# Editing a minibinder against a bacterial HxlR-type protein

The target is a bacterial HTH hxlR-type domain-containing protein.

Target sequence: MQNFHPNGNCPIRDVLSRLGDKWSMLVLITLHTNGTMRFSDIHKTIADVSQRMLTVTLRTLESDGLVKRKVYAEVPPRVEYCLTERGLSLIPHLEGLVNWALQQMPGIMESREKNDSVQKPM

Starting binder sequence: SEEELYEELEELVEEAIEYWFEGDDEKWKEKLEEAIEVLLALKGDKESVEDLAEDYAFYYATLYAEKYGDPEKADDFLRNFVESVVEAVR

The two are predicted to dock like this:
């Protein structure tokens, strides 16, 4: 119970509430894979994210110091994002979760199918 | 010229978001329509027009979110601007 806090002051709880969504992980992985990217390029790469959701996601990641934004007042203007050192330090942990999911998903799906059948009202 | 069109686009988008923040719907829409005309003059295909519009609107939304301390209103400008451009080139 080392990470349990009755009042919700556990660091992992905060991290999960801010970064535990699909879009945060996809943006971090996308920036790791491609390096520095413009907003419109990130949007095209993650084709199913809405513009609004991408904006909110990037703002949260920037606020937590996981990505950094660079603004260039040139013609045409550019707003670019890349990973910070903190963002880079998170990548191996995300890759670990991905690898775990790939290895365990068949068993998870099998277990889920069995349990859902038992729990459904008849 | 192309250079003059880019300068005009920059001014129109900045004016559009300024009127957006002032709550002047008539003026912001006027600047939006003028900006669409310049975007179409600068780019020859739908995707290029949309990309350029998104980059300009995102740039000014980024600046104005900070300037006015209202990131939600700036995000709304970005969405409305880009949606209008997408509709115009559909």
């Amino acid at each position: 119970m080392q990470n349990f806090h009755p009042n919700g002051n556990c660091p992992i709880r905060d991290v999960l509430s801010r970064l535990g969504d699909k879009w945060s992980m996809l943006v971090l992985i996308t920036l790791h894979t491609n390096g520095t990217m413009r907003f419109s390029d990130i949007h095209k790469t993650i084709a199913d994210v809405s513009q609004r959701m991408l904006t909110v996601t990037l703002r949260t990641l920037e606020s937590d110091g996981l990505v950094k934004r660079k603004v260039y007042a040139e013609v045409p203007p550019r707003v670019e994002y890349c990973l910070t050192e903190r963002g880079l330090s998170l990548i191996p942990h995300l890759e670990g979760l991905v690898n775990w999911a790939l290895q365990q998903m068949p068993g998870i799906m099998e277990s889920r199918e069995k349990n859902d059948s038992v729990q459904k009202p008849m | 010229s192309e250079e003059e069109l880019y300068e005009e686009l920059e001014e129109l988008v900045e004016e559009a978001i300024e009127y957006w923040f002032e709550g002047d719907d008539e003026k912001w829409k006027e600047k939006l329509e003028e900006a669409i005309e310049v975007l179409l003059a600068l780019k020859g295909d739908k995707e290029s027009v949309e990309d350029l519009a998104e980059d300009y609107a995102f740039y000014y939304a980024t600046l104005y979110a900070e300037k006015y301390g209202d990131p939600e209103k700036a995000d709304d400008f970005l969405r409305n601007f880009v949606e209008s451009v997408v509709e115009a080139v559909r």

All structures and binding effects described here are computed, not measured.

## 1. F58H

Problem: What does F58H, in the binder's third helix, do?

Solution: The variant ranks better and becomes the best design so far. Histidine keeps phenylalanine's contacts with target Phe39 and Val79 and turns the packing against target Tyr81 into a hydrogen bond. Binder Leu78 also reaches target Phe39. A ring with polar atoms seems to suit this partly polar patch.

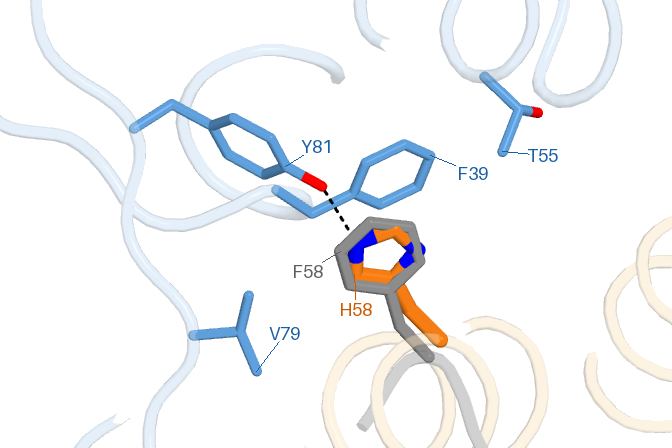
F58H, with the old side chain in gray, the new in orange, and target Phe39, Thr55, Val79 and Tyr81 in blue. Only one of the repeated predictions is pictured each time, with dashes for its possible hydrogen bonds; the text follows the consensus of the predictions, so the two can differ.

## 2. R79E

Problem: How does the charge reversal R79E, in helix 4, fare?

Solution: It is expected to enhance affinity and is kept. The backbone hydrogen bond to target Gln51 remains, and glutamate adds a salt bridge with target Arg52. Pairing opposite charges is the likely benefit.

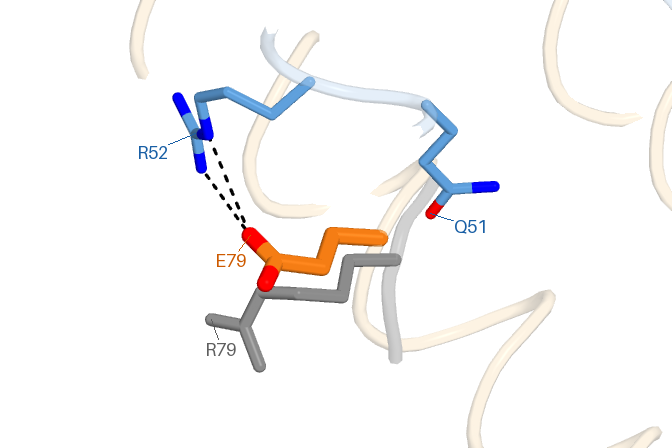
R79E beside target Gln51 and Arg52.

## 3. E47Q

Problem: What happens when E47Q removes a charge from helix 3?

Solution: The ranking is about the same, so Glu47 stays. Glutamine rests against target Lys44 where glutamate forms a salt bridge, suggesting that this particular bridge contributes little.

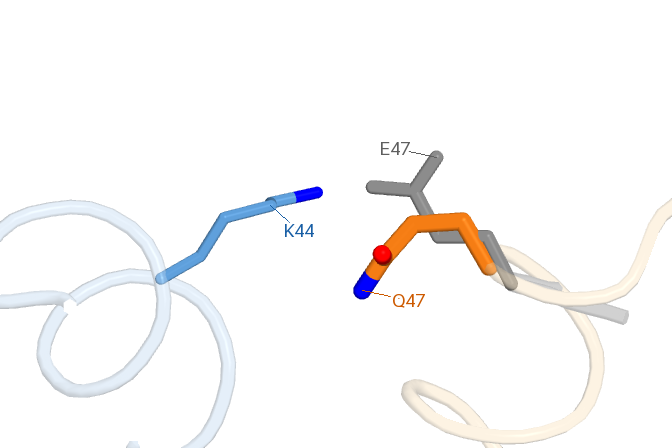
E47Q beside target Lys44.

## 4. V82I

Problem: Does V82I, a slightly larger side chain in helix 4, change anything?

Solution: It is predicted to be tolerated, without a gain, and is not kept. Valine touches target Gln51, whereas isoleucine finds no lasting partner. Polar links to target Ser40, Gln51 and Arg69 also disappear elsewhere. The contacts do not explain why this costs so little.

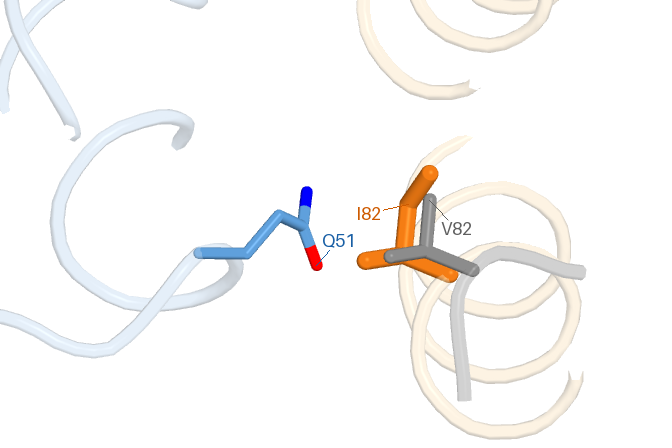
V82I near target Gln51.

## 5. T62D

Problem: What comes of adding an acid to helix 3 with T62D?

Solution: Predicted binding is essentially unchanged, and the edit is set aside. Threonine leans on target Arg69, while aspartate forms salt bridges with both it and target Arg59. However, binder His58 and Tyr59 lose some nonpolar packing, which may offset the gain.

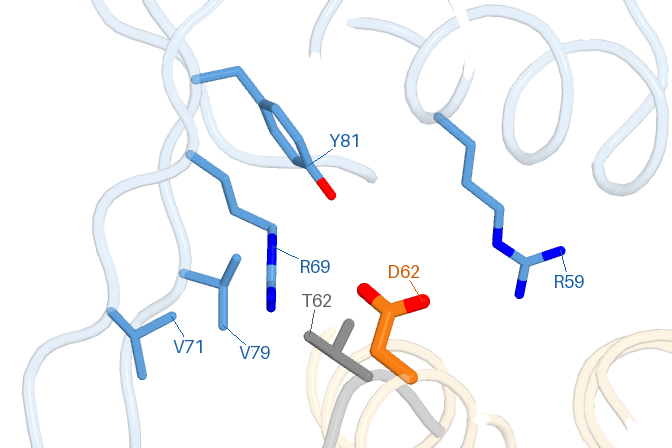
T62D among target Arg59, Arg69, Val71, Val79 and Tyr81.

## 6. E54G

Problem: What if E54G removes a helix 3 side chain altogether?

Solution: The variant ranks far better and is now the best design so far. Glutamate lies against target Phe39 and His43 and hydrogen-bonds to His43 and Gln51; glycine only grazes Phe39 and Gln51. Elsewhere, salt bridges to target Lys44 and Arg69 and a backbone bond to Gln51 are lost.

In exchange, binder His58 gains packing and a hydrogen bond with target Thr55, and binder Leu52 meets target Pro76. Glycine usually destabilizes helices, but here removing bulk may let the helix settle more snugly against the target.

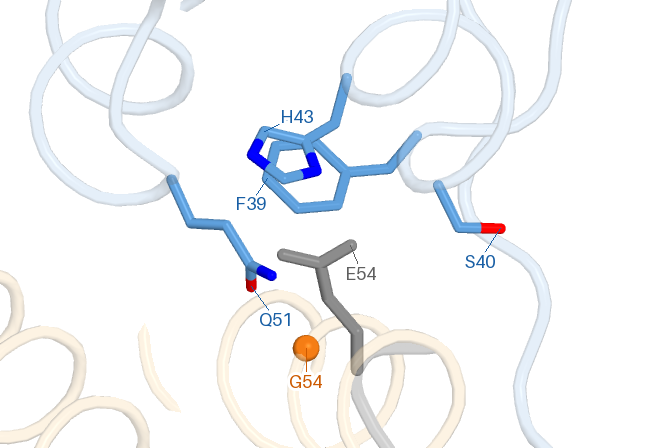
E54G facing target Phe39, Ser40, His43 and Gln51.

## 7. D51S and D75S

Problem: How do D51S in helix 3 and D75S in helix 4 act together?

Solution: They are predicted to diminish binding and are dropped. Binder Ser51 loses aspartate's salt bridge with target Lys44 and scarcely reaches the surface. Binder Ser75 trades a salt bridge with target Arg59 for a hydrogen bond. Binder Glu72 gains a bridge to target Arg52, apparently too little to compensate. Either edit could be responsible.

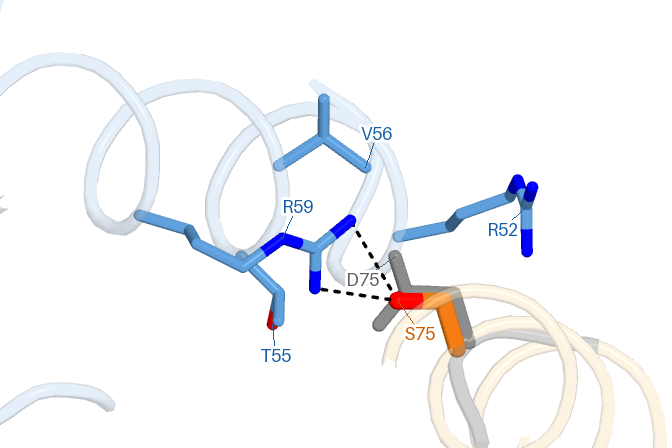
D75S with target Arg52, Thr55, Val56 and Arg59.

## 8. P71V and D75W

Problem: What is the effect of pairing P71V with D75W in helix 4?

Solution: The variant is far less likely to bind, by the model, and is discarded. Valine, like proline, touches target Arg59. Tryptophan spreads over target Thr55, Arg59 and Arg69, giving up aspartate's salt bridge with Arg59 and backbone bond to target Arg52. Hydrogen bonds from binder Asp55 to the target's Ser40 backbone and from binder His58 to target Thr55 also vanish. Lost charge and added bulk are plausible causes, though neither edit is tested alone.

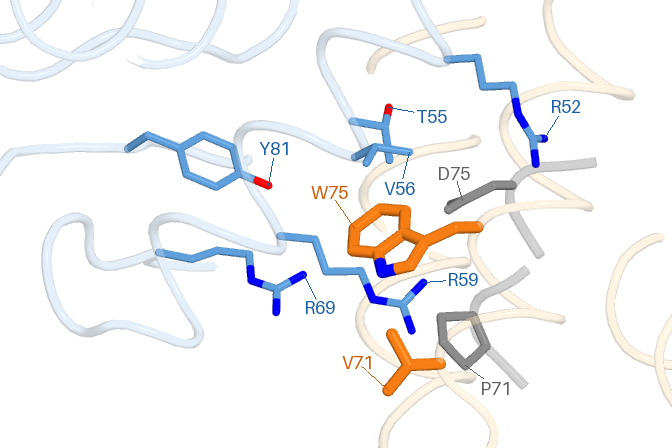
D75W and P71V with target Arg52, Thr55, Val56, Arg59, Arg69 and Tyr81.

## 9. Y56F

Problem: Does it matter when Y56F takes a hydroxyl off helix 3?

Solution: The variant ranks about level, and Tyr56 remains. Both rings sit against target Pro76 and Pro77, so the hydroxyl appears dispensable.

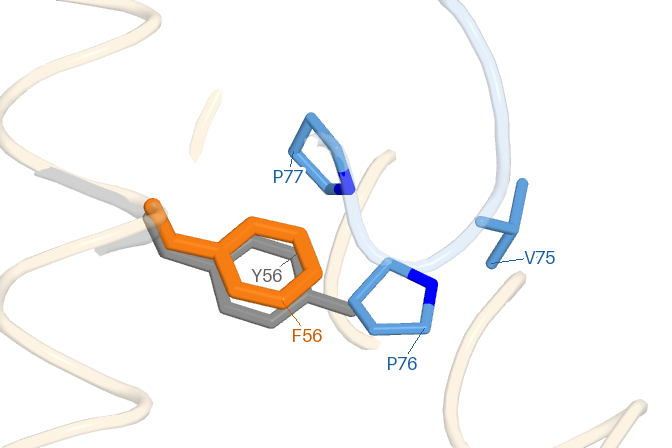
Y56F beside target Val75, Pro76 and Pro77.

## 10. H58W

Problem: How does the larger ring of H58W fare in helix 3?

Solution: It is expected to reduce affinity sharply, so His58 stays. Tryptophan still contacts target Phe39, Thr55, Val79 and Tyr81, but lacks histidine's hydrogen bonds to Thr55 and Tyr81. Binder Asp55 and Asp75 also lose hydrogen bonds to target Ser40 and Arg52, respectively. The bulkier ring probably nudges its neighbors out of position.

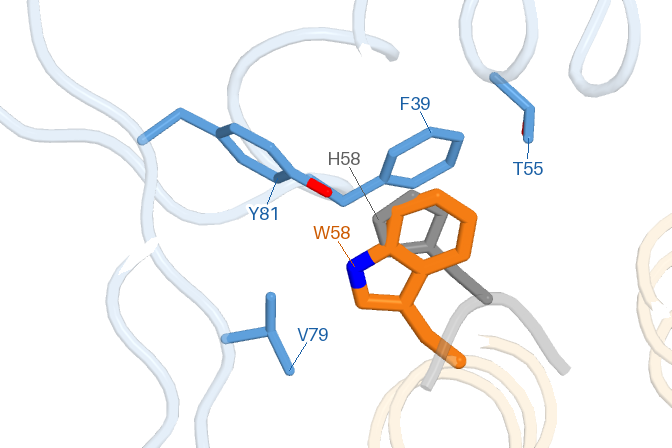
H58W among target Phe39, Thr55, Val79 and Tyr81.

## 11. Y59V

Problem: What follows when Y59V swaps a helix 3 ring for a short, branched side chain?

Solution: The edit is predicted to be damaging and is rejected. Tyrosine spans target Val71, Pro77 and Val79, while valine reaches only Val79. Binder Leu52 and His58 lose packing too. Valine seems too small to cover this nonpolar surface.

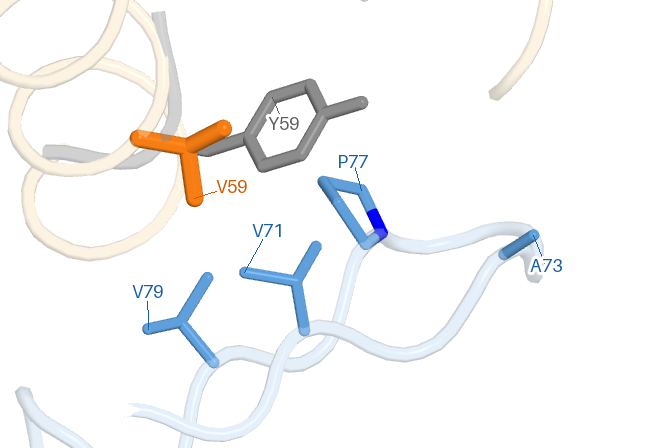
Y59V facing target Val71, Ala73, Pro77 and Val79.

## 12. E10S and T62V

Problem: What do E10S in helix 1 and T62V in helix 3 do in combination?

Solution: They are predicted to boost binding, and both are carried forward. Binder position 10 only brushes the target either way, and valine retains threonine's contact with target Arg69. Binder Glu7 now meets target Val75, while binder Leu52 leaves target Pro76 and binder Asp75 loses its backbone bond to target Arg52. These shifts neither explain the gain nor show which edit supplies it.

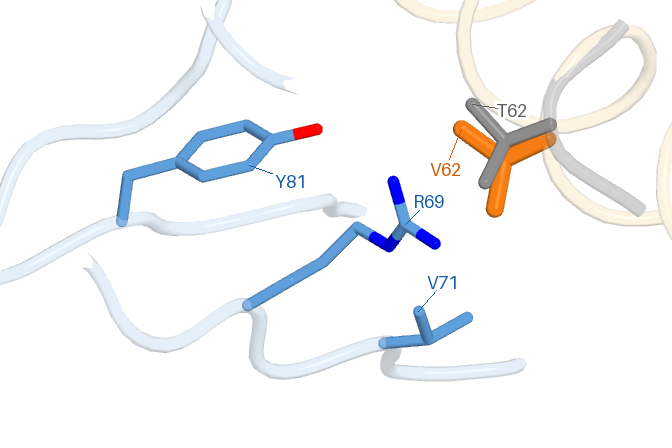
T62V near target Arg69, Val71 and Tyr81.

## 13. Y56N

Problem: How does Y56N, a small polar replacement in helix 3, compare?

Solution: Expected affinity hardly moves, and tyrosine is retained. Asparagine keeps contact with target Pro77 but not Pro76, which binder Leu52 picks up, perhaps in compensation. A ring seems optional here.

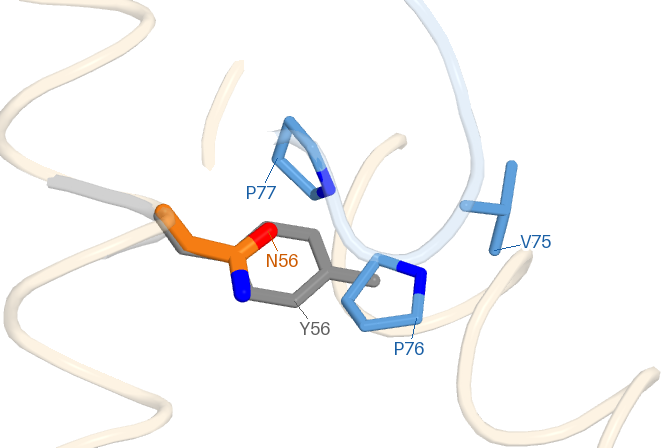
Y56N beside target Val75, Pro76 and Pro77.

## 14. Y59F

Problem: What does Y59F, in helix 3, change?

Solution: It is predicted to be neutral and is not adopted. Phenylalanine covers target Val71, Ala73, Pro77 and Val79 just as tyrosine does. Taken with Y59V, this suggests that the ring matters more than its hydroxyl.

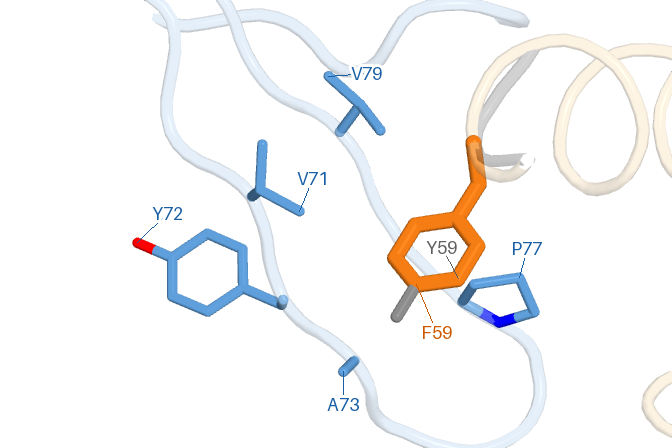
Y59F with target Val71, Tyr72, Ala73, Pro77 and Val79.

## 15. D75N and L78M

Problem: Where do D75N and L78M, both in helix 4, leave the design?

Solution: The variant ranks worse, and neither edit is kept. Asparagine hydrogen-bonds to target Arg52 but loses aspartate's salt bridge with target Arg59. Methionine keeps leucine's contacts with target Gln51 and Thr55 but not Arg52. Every variant replacing binder Asp75 loses that bridge and ranks lower, which points to the charge, although each carries a second edit.

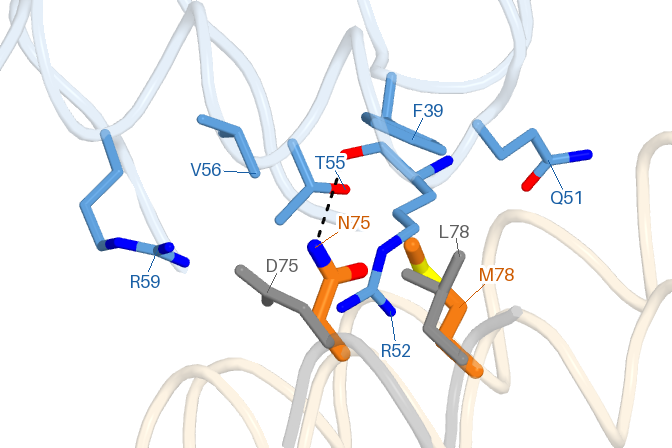
D75N and L78M with target Phe39, Gln51, Arg52, Thr55, Val56 and Arg59.

## 16. E72K

Problem: What results from reversing a helix 4 charge with E72K?

Solution: The variant is about as likely to bind, by the model, and Glu72 stays. Glutamate only skims target Arg52, and lysine brings a like charge near it. Flexible side chains at the interface's edge may soften the repulsion.

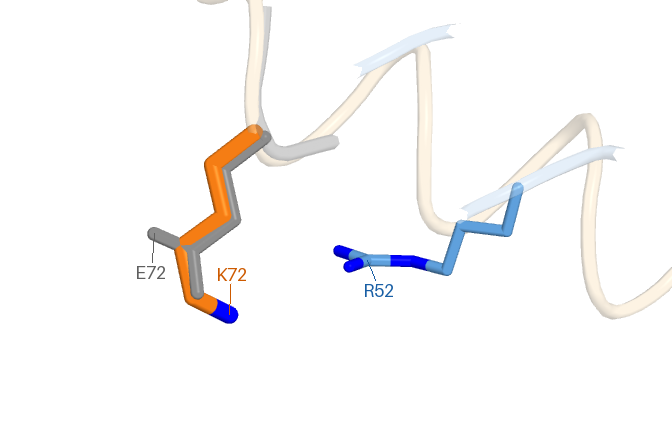
E72K near target Arg52.

## What this target wants from a binder

The best design overall is variant 12, which carries E10S, E54G, F58H, T62V and R79E. It ranks far better than the start, and its interface is predicted with confidence.

Final binder sequence: SEEELYEELSELVEEAIEYWFEGDDEKWKEKLEEAIEVLLALKGDKESVEDLAGDYAHYYAVLYAEKYGDPEKADDFLENFVESVVEAVR

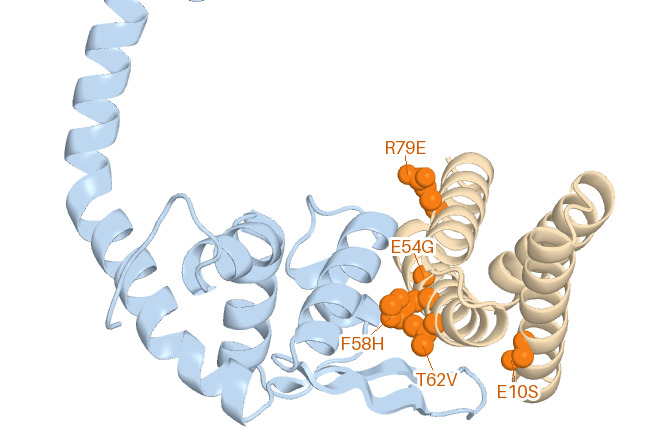
The final complex, with the target in pale blue, the binder in pale orange and side chains that differ from the start as orange spheres.

Binder helices 3 and 4 carry most of the interface. In helix 3, the predictions favor glycine over glutamate at 54, a histidine at 58 that hydrogen-bonds to target Thr55 and Tyr81, and an aromatic ring at 59 across target Val71, Ala73, Pro77 and Val79. Binder Val62 and Ser10 are supported only as a pair.

Around this core, the favored design sets acids against the target's basic residues: binder Asp51 with Lys44, Asp55 with Arg38, Asp75 with Arg59, and Asp76 and Glu79 with Arg52. Extra salt bridges do not always help, as T62D shows, and binder positions 47, 56, 72 and 82 tolerate the edits tried.

The predictions argue against tryptophan at 58, a short side chain such as valine at 59 and, less certainly, giving up the negative charge at 75.